# Substitutions in a nanobody against Prevotellaceae TonB

The nanobody covered a surface of Prevotellaceae TonB made mostly of strands and loops, where exposed leucine and isoleucine side chains lay alongside polar and charged groups.

Target sequence, possibly a single domain of the protein: MKKSVSLALLLCLGLGAHADKIKNADKLCGIWQQVQQAKDGSRVVRLPVWKVMQTDNHFSTFLIANEQAKSIITNRGEFKVTSDSTLIEYVKGSITDPELVGKSNKITYKLVDDDTMHISYKLPDAMREGHETWVRLKLEIPE

Starting nanobody: DVQLVESGGGLVQPGGSLRLSCAASESILFLFIMAWYRQGPGEQRELVAVIRIDGTGAYADSVKGRFTISRDNAKNMVYLLMSNLRPEDTAVYYCNRYKKEPWGQGTQVTVSS

Modelled complex:
């Protein structure tokens, strides 16, 4: 036990240390809403799509209905930040992409600032890269 | 492979209404979250509305309150009722499974004074 734990901890700490040294890793966590930006950047249109990235490396995406009680999770899984511009999502459940369940998806990300993130990705069967812009939602937490 | 055919576009005055239709070649739409997208002149294709299998709709803020997405699974159809149309709604409108490709021909909506 102690020998195996020590070796496994060193390997995990090595991987964790790489993640901890990645400049933007902790800034990816939060609640994000997908937006479409006007060509000139002067206006955003908020979409009914949220993404939650948790500190325990879980993520979920949501389709937010006008009748909010009918909102659903569309995707869920785990993520691992691998560099200042890349992360991997491991899909555990998906209504929109059931073929991705049990697989991984490499995502390129760019934090434009602390509250705006651009991502791009190419799914195995996609003809083009996906491009998404996300803005951070700042929810008030009661004291 | 399911083919999706959009129809119902046309020329309309500001403040007018149109209903777009999306028909599938096979009776399989009841399995999918469906969406309408649009692409205006010189713009990227953008999400307009999404409809769940149970008929629950969700909308981009730019059309919320003016557009209504609906579906008739028995007829294998998805609709977009557009009301109070504005010049900025001018675009080719596309129907597809949410976040999927490829795209059909679309249907042109032109809103002009």
């Amino acid at each position: 036990m102690k020998k195996s734990v020590s070796l496994a901890l060193l390997l995990c700490l090595g991987l964790g240390a790489h993640a901890d040294k990645i400049k933007n890793a902790d800034k990816l966590c939060g609640i994000w809403q997908q937006v479409q930006q006007a060509k000139d950047g002067s206006r955003v249109v908020r979409l009914p799509v949220w993404k939650v990235m948790q500190t325990d490396n879980h993520f979920s995406t949501f389709l937010i209905a006008n009748e909010q009680a009918k909102s659903i999770i569309t995707n869920r899984g785990e993520f691992k930040v691998t560099s200042d511009s890349t992360l991997i999502e491991y899909v555990k459940g998906s209504i929109t992409d059931p073929e991705l369940v049990g697989k991984s998806n490499k995502i390129t990300y760019k934090l434009v600032d602390d509250d705006t993130m651009h991502i791009s990705y190419k799914l195995p069967d996609a003809m083009r890269e996906g491009h998404e812009t996300w803005v951070r939602l700042k929810l008030e937490i009661p004291e | 492979d399911v083919q999706l055919v959009e129809s119902g576009g046309g020329l309309v005055q500001p403040g007018g209404s149109l209903r777009l239709s999306c028909a599938a070649s096979e009776s399989i739409l009841f399995l999918f979250i469906m969406a309408w997208y649009r692409q205006g002149p010189g713009e990227q294709r953008e999400l307009v509305a999404v409809i769940r299998i149970d008929g629950t709709g969700a909308y981009a803020d730019s059309v919320k309150g003016r557009f209504t997405i609906s579906r008739d699974n028995a007829k294998n159809m998805v609709y977009l009722l557009m009301s109070n149309l504005r010049p900025e709604d001018t675009a080719v409108y596309y129907c597809n499974r949410y976040k999927k490709e490829p795209w059909g021909q679309g249907t042109q909506v032109t809103v002009s004074s």

All structures and changes in binding described here were predicted, and none was measured. Numbering is sequential along each chain and follows no antibody scheme.

At the start, the binder's CDR2 lay against target P48, L63, N66, K70 and I72, while CDR1 touched I95. CDR3 reached target T96, D97, E99 and E132, and the framework met Q36 and V45 to L47. Each variant was made from, and compared with, the reference, meaning the best design up to that point. All substitutions were in the binder.

## 1. T56S

Once T56S was introduced, the predicted interaction with TonB weakened sharply. In CDR2, T56 had rested against target K70. Serine keeps the hydroxyl and loses only a methyl group, but the variant had no reliable pose, so contacts could not explain so large an effect.

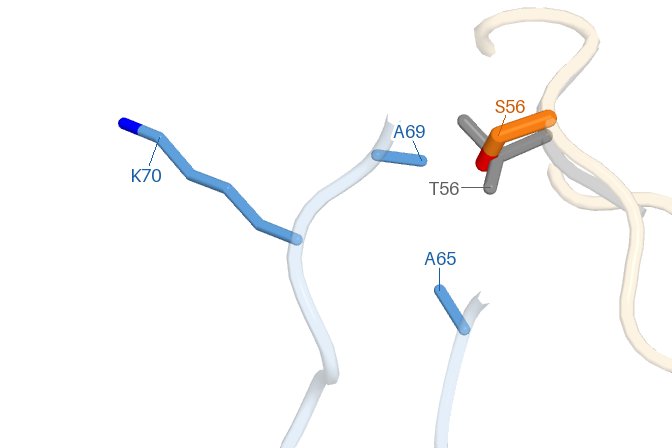
T56S beside target A65, A69 and K70, with the old side chain in gray, the new one in orange and target residues in blue. The close-ups each come from a single predicted structure, whose polar contacts are dashed; the text counts only contacts that most of the models share.

## 2. T56G and Y59N

Carrying T56G and Y59N, the modelled complex appeared far less stable than the reference. These CDR2 residues had touched target K70 and N66, respectively. Both substitutions removed packing surface and the binder could no longer be placed with confidence, but their effects could not be separated.

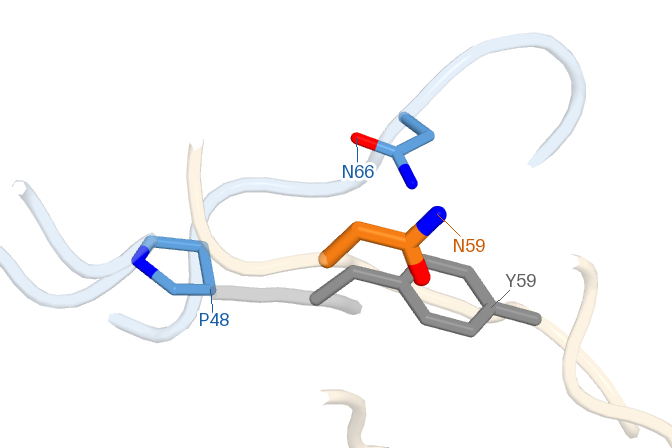
Y59N with target P48 and N66.

## 3. Y98D

In this model, Y98D appeared to leave the binder much worse at binding TonB. Y98 in CDR3 had leaned on target T96, and the variant's pose was uncertain. Aspartate probably lacked the bulk to replace the ring, and its charge may have been unwelcome near target D97.

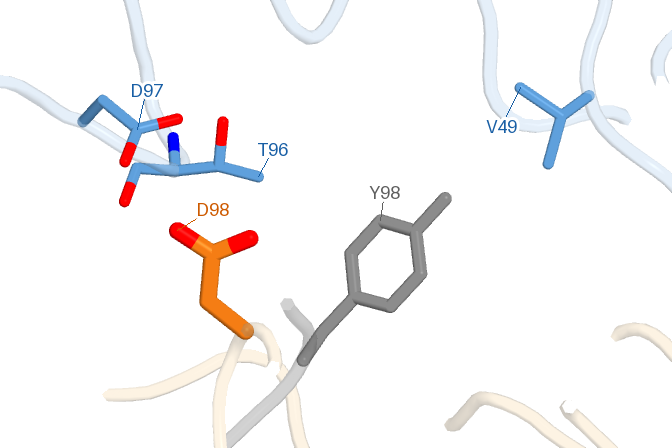
Y98D laid onto the reference pose, with target V49, T96 and D97.

## 4. F32Y and I33L

F32Y with I33L was predicted to be favorable for binding, and this variant became the reference. Within CDR1, position 32 made no lasting target contact before or after, while L33 met target I95 as isoleucine had. In CDR2, G57 gained a backbone-to-backbone hydrogen bond with target N66. Leucine's different branching may have let the binder settle better, but neither substitution was tested alone.

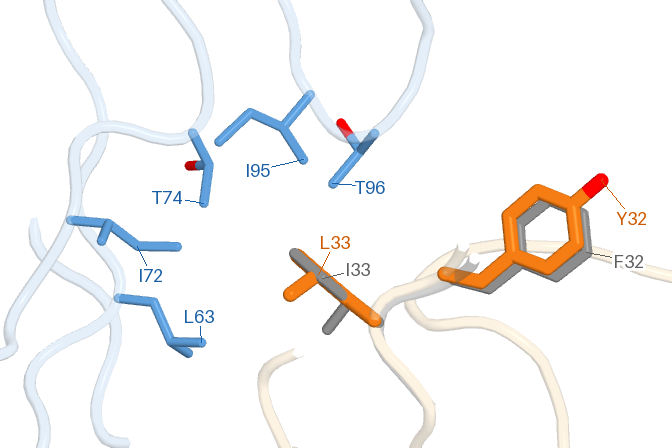
I33L and F32Y with target L63, I72, T74, I95 and T96.

## 5. Y59W

Against the reference, Y59W gave weaker predicted binding. Tryptophan lay against target N66 just as tyrosine had, so the larger ring found no new partner. It may have fitted less comfortably, though the contacts did not show why.

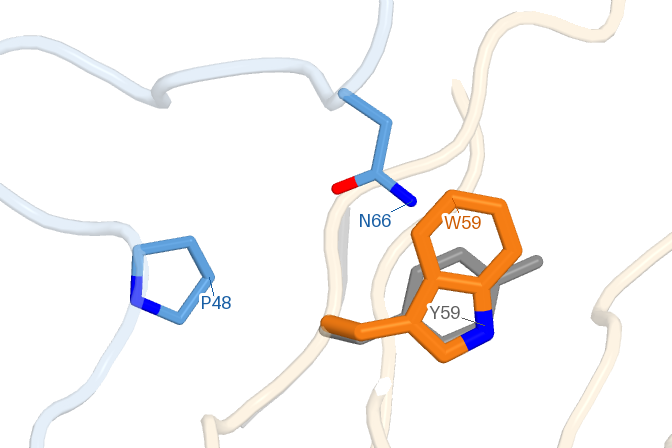
Y59W with target P48 and N66.

## 6. Y59F and P102A

Once Y59F and P102A were introduced, the predicted interaction persisted essentially unaltered, and neither was kept. F59 preserved the contact with target N66, suggesting that the tyrosine hydroxyl mattered little. Position 102 in CDR3 had no consistent target contact as either residue, while binder K99 gained packing against target T96.

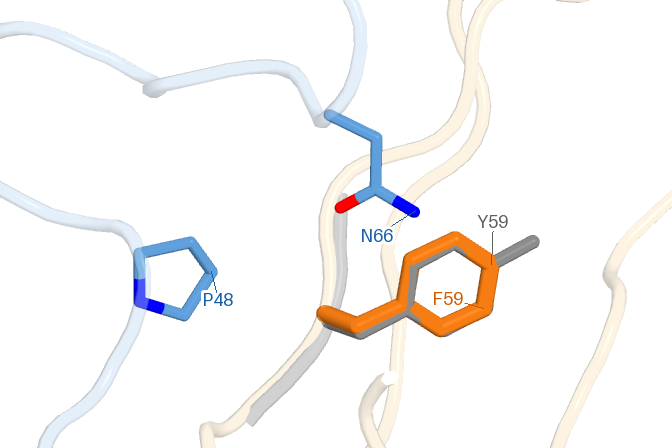
Y59F with target P48 and N66.

## 7. K99G and E101F

With K99G and E101F, the computed complex appeared much less stable than the reference. Both CDR3 residues had made only glancing contacts in the reference, K99 with target N75, T96 and E132, and E101 with A126 and M127. No dependable pose emerged. Added flexibility from glycine or the bulk of phenylalanine could have disturbed the loop.

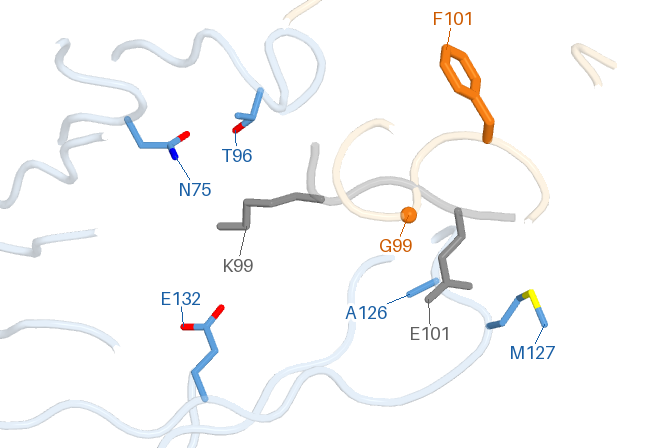
E101F and K99G laid onto the reference pose, with target N75, T96, A126, M127 and E132.

## 8. L33I and T56S

In the model, L33I with T56S left the binder far worse at binding TonB. L33 had contacted target I95 and T56 had contacted K70, but the variant's placement was unreliable. It differed from the first variant only by Y32, so the result was consistent with the earlier cost of T56S, although reverting position 33 may have contributed.

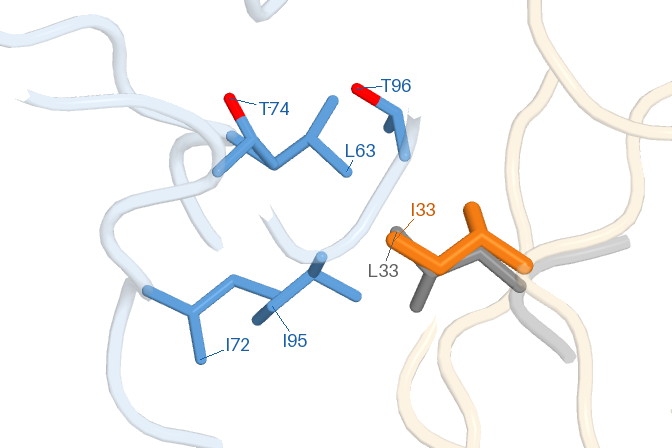
L33I with target L63, I72, T74, I95 and T96.

## 9. Y59L

Y59L was computed to be strongly unfavorable for binding. Leucine still touched target N66, so contact alone was evidently insufficient. Given the tryptophan and phenylalanine results, a flat, six-membered ring seemed to suit this position best, perhaps because it can lie against the asparagine's planar amide.

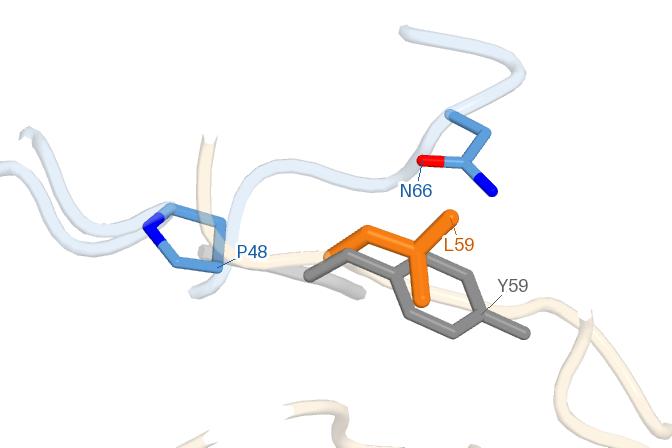
Y59L with target P48 and N66.

## 10. Y59E and Y98N

Compared with the reference, Y59E with Y98N gave far weaker predicted binding. The tyrosines had rested on target N66 and T96, respectively, and no trustworthy pose was found without them. Exchanging rings for smaller polar groups probably cost packing in both CDR2 and CDR3, though each substitution's share was unknown.

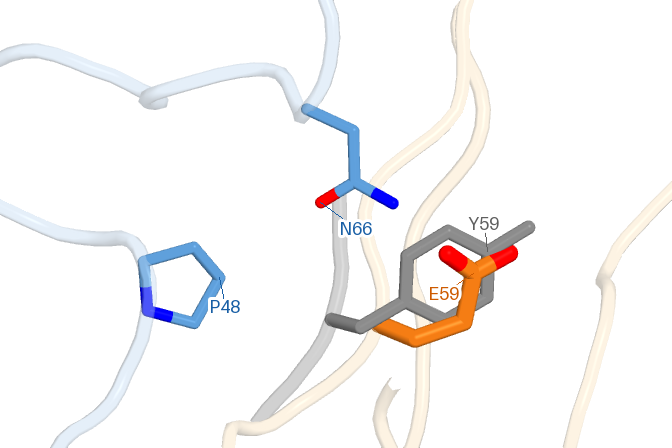
Y59E laid onto the reference pose, with target P48 and N66.

## 11. R52Y

Once R52Y was introduced, the predicted interaction strengthened, and the variant became the reference. R52 in CDR2 had hydrogen-bonded to the backbone of target K70 and touched I72. Tyrosine kept both contacts, added a hydrogen bond to the backbone of target L63, and nestled against L63 and A65. Binder Y98 also reached L63. This largely nonpolar strand surface probably suited an aromatic ring better than a charged side chain.

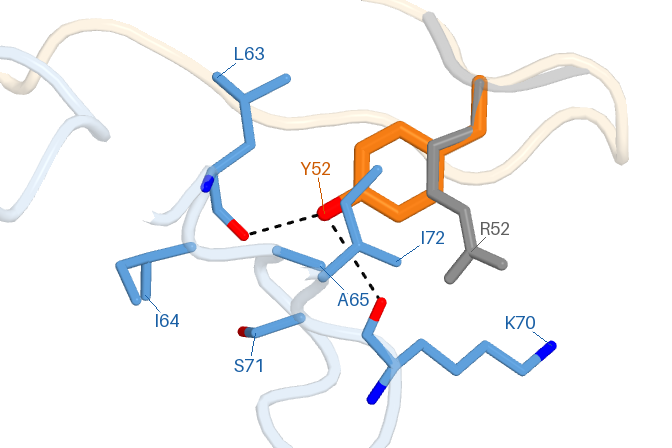
R52Y with target L63, A65, K70 and I72.

## 12. L33W

Carrying L33W, the modelled complex appeared far less stable than the reference. L33 in CDR1 had by now been touching both target I72 and I95. Tryptophan was plausibly too large for that hydrophobic space, although the variant's pose was too uncertain to confirm crowding.

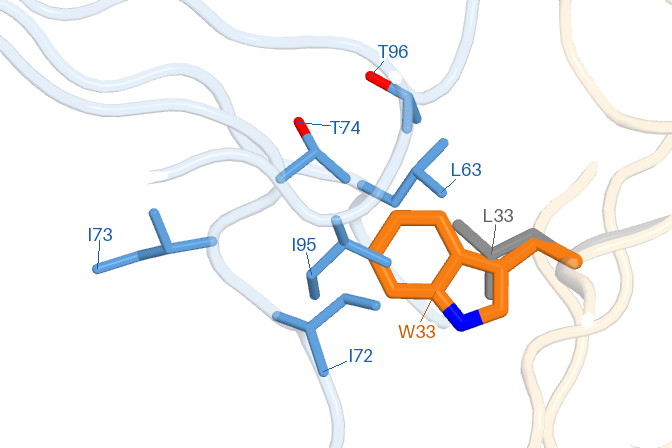
L33W laid onto the reference pose, with target L63, I72, T74 and I95.

## 13. K100D

In this model, K100D appeared to leave the binder worse at binding TonB. K100 in CDR3 had formed salt bridges with target D97 and E99 and a hydrogen bond to the backbone of T96. Aspartate held none of these, and binder Y52 also lost its bond to the backbone of target K70. The short, negative side chain was probably repelled by the acidic patch that lysine had complemented.

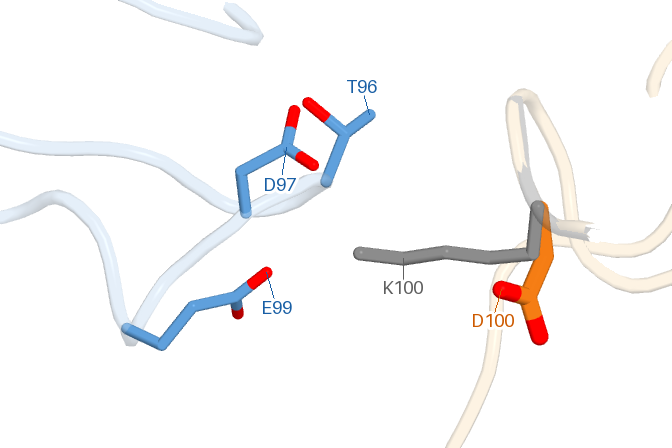
K100D with target T96, D97 and E99.

## 14. A58W

For binding to TonB, A58W was predicted to be highly unfavorable. A58 in CDR2 had touched target P48. Tryptophan additionally reached L63, N66 and A69 and hydrogen-bonded to the backbone of I64, but the binder shifted. Binder Y52 and T56 gained contact with target A69, and the Y59 backbone bonded to target N66.

In exchange, binder E46 left target Q36, T56 left target K70, and Y52 lost its bond to the target L63 backbone. The bulky ring seemed to win its contacts by displacing a better arrangement.

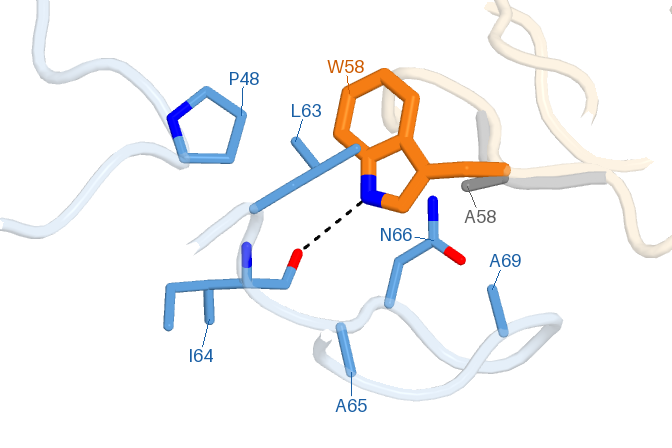
A58W with the old binder laid onto the new pose, showing target P48, L63, I64, N66 and A69.

## 15. I53P

Against the reference, I53P was roughly equivalent in predicted binding and was not kept. Neither residue at this CDR2 position engaged the target consistently, which may explain why rigid proline was tolerated. Target L63 gained contact with binder L33 and lost it with Y98.

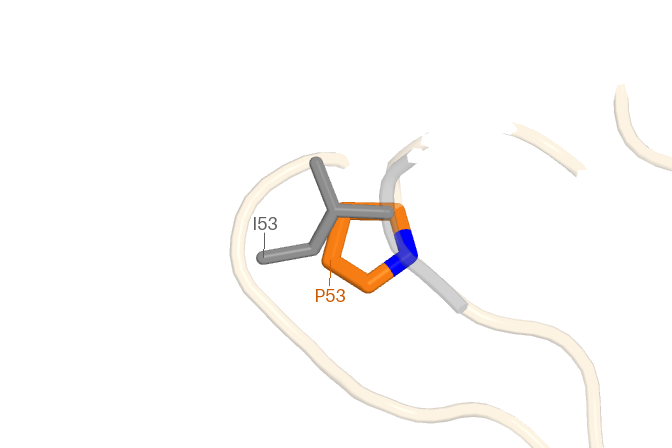
I53P, with no target residue close enough to be drawn.

## 16. Y52F

With Y52F introduced, the predicted interaction strengthened, making this variant the reference. Removing the hydroxyl ended the hydrogen bonds to the backbone of target L63 and K70, but the ring sat against L63, A65, K70 and I72. Binder D54 gained a salt bridge with target K70, T56 reached target Q68, and A58 reached target A65.

Meanwhile, the binder lost backbone hydrogen bonds from R45 to target Q36 and from G57 to target N66, along with the packing of Y59 against N66. Nonpolar fit at position 52 apparently mattered more than the hydroxyl's bonds.

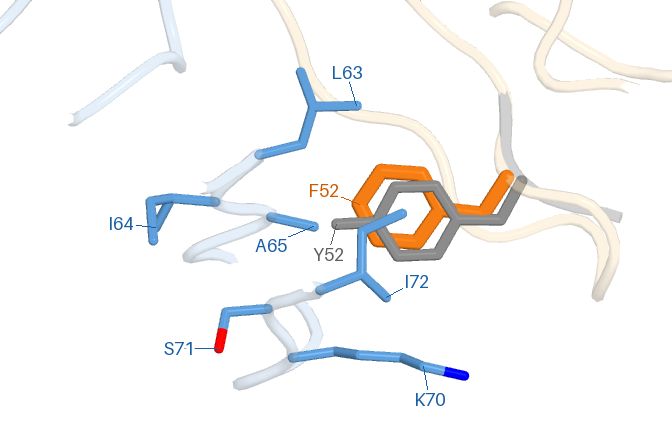
Y52F with target L63, A65, K70 and I72.

## 17. T56S

Carrying T56S, the computed complex appeared about as stable as the reference, and threonine was retained. Serine kept the contact with target K70 but not Q68. Binder G57 and Y59 regained their contacts with target N66, while A58 lost target A65. The same substitution had been very costly in the starting design, so the intervening changes may have made the interface less dependent on this methyl group.

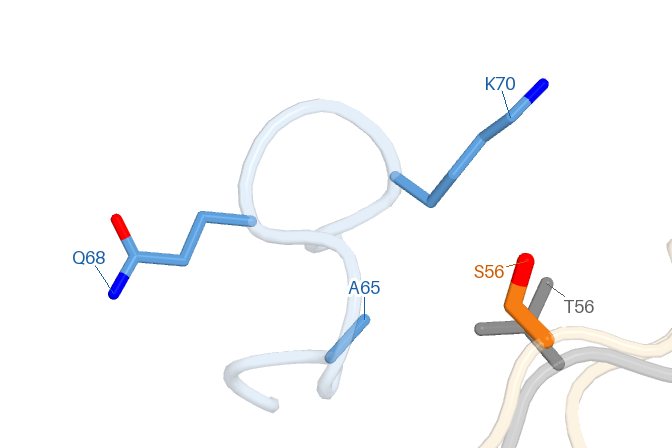
T56S with target A65, Q68 and K70.

## The resulting design and what TonB favored

The best design was variant 16, which carried F32Y, I33L and R52F relative to the start. It was predicted to bind far better than the starting nanobody, with a confidently modelled interface.

Final nanobody: DVQLVESGGGLVQPGGSLRLSCAASESILFLYLMAWYRQGPGEQRELVAVIFIDGTGAYADSVKGRFTISRDNAKNMVYLLMSNLRPEDTAVYYCNRYKKEPWGQGTQVTVSS

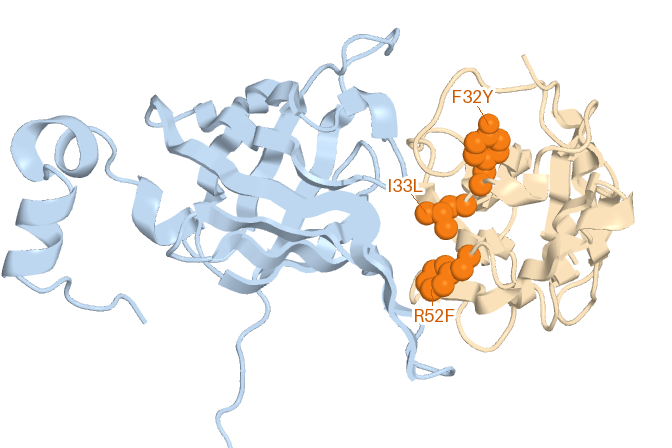
The whole final complex, with the target in pale blue, the binder in pale orange and side chains that differ from the start as orange spheres.

The predictions favored a binder that covered target L63, A65, I72 and I95 with nonpolar side chains of the appropriate size. That meant an aromatic ring at binder position 52, preferably phenylalanine, and leucine at 33, whose benefit was seen only alongside Y32. They also favored a small residue at 58, tyrosine or phenylalanine at 59, and tyrosine at 98. Threonine was the safer choice at 56, where tolerance of serine depended on the surrounding sequence.

Around this core, the modelled interface paired opposite charges. Binder K100 met target D97 and E99, K99 met E132, and D54 met K70, though only K100 was tested alone. Framework E43 and E46 paired with target R43, despite the like charge of binder R38 nearby, while binder L47 and D61 made backbone hydrogen bonds to target Q36 and R46.

The predictions argued against tryptophan at 33, 58 or 59, loss of the ring at 59 or 98, and a negative charge at 100. Extra contacts brought no predicted gain when they pushed the binder out of its established pose.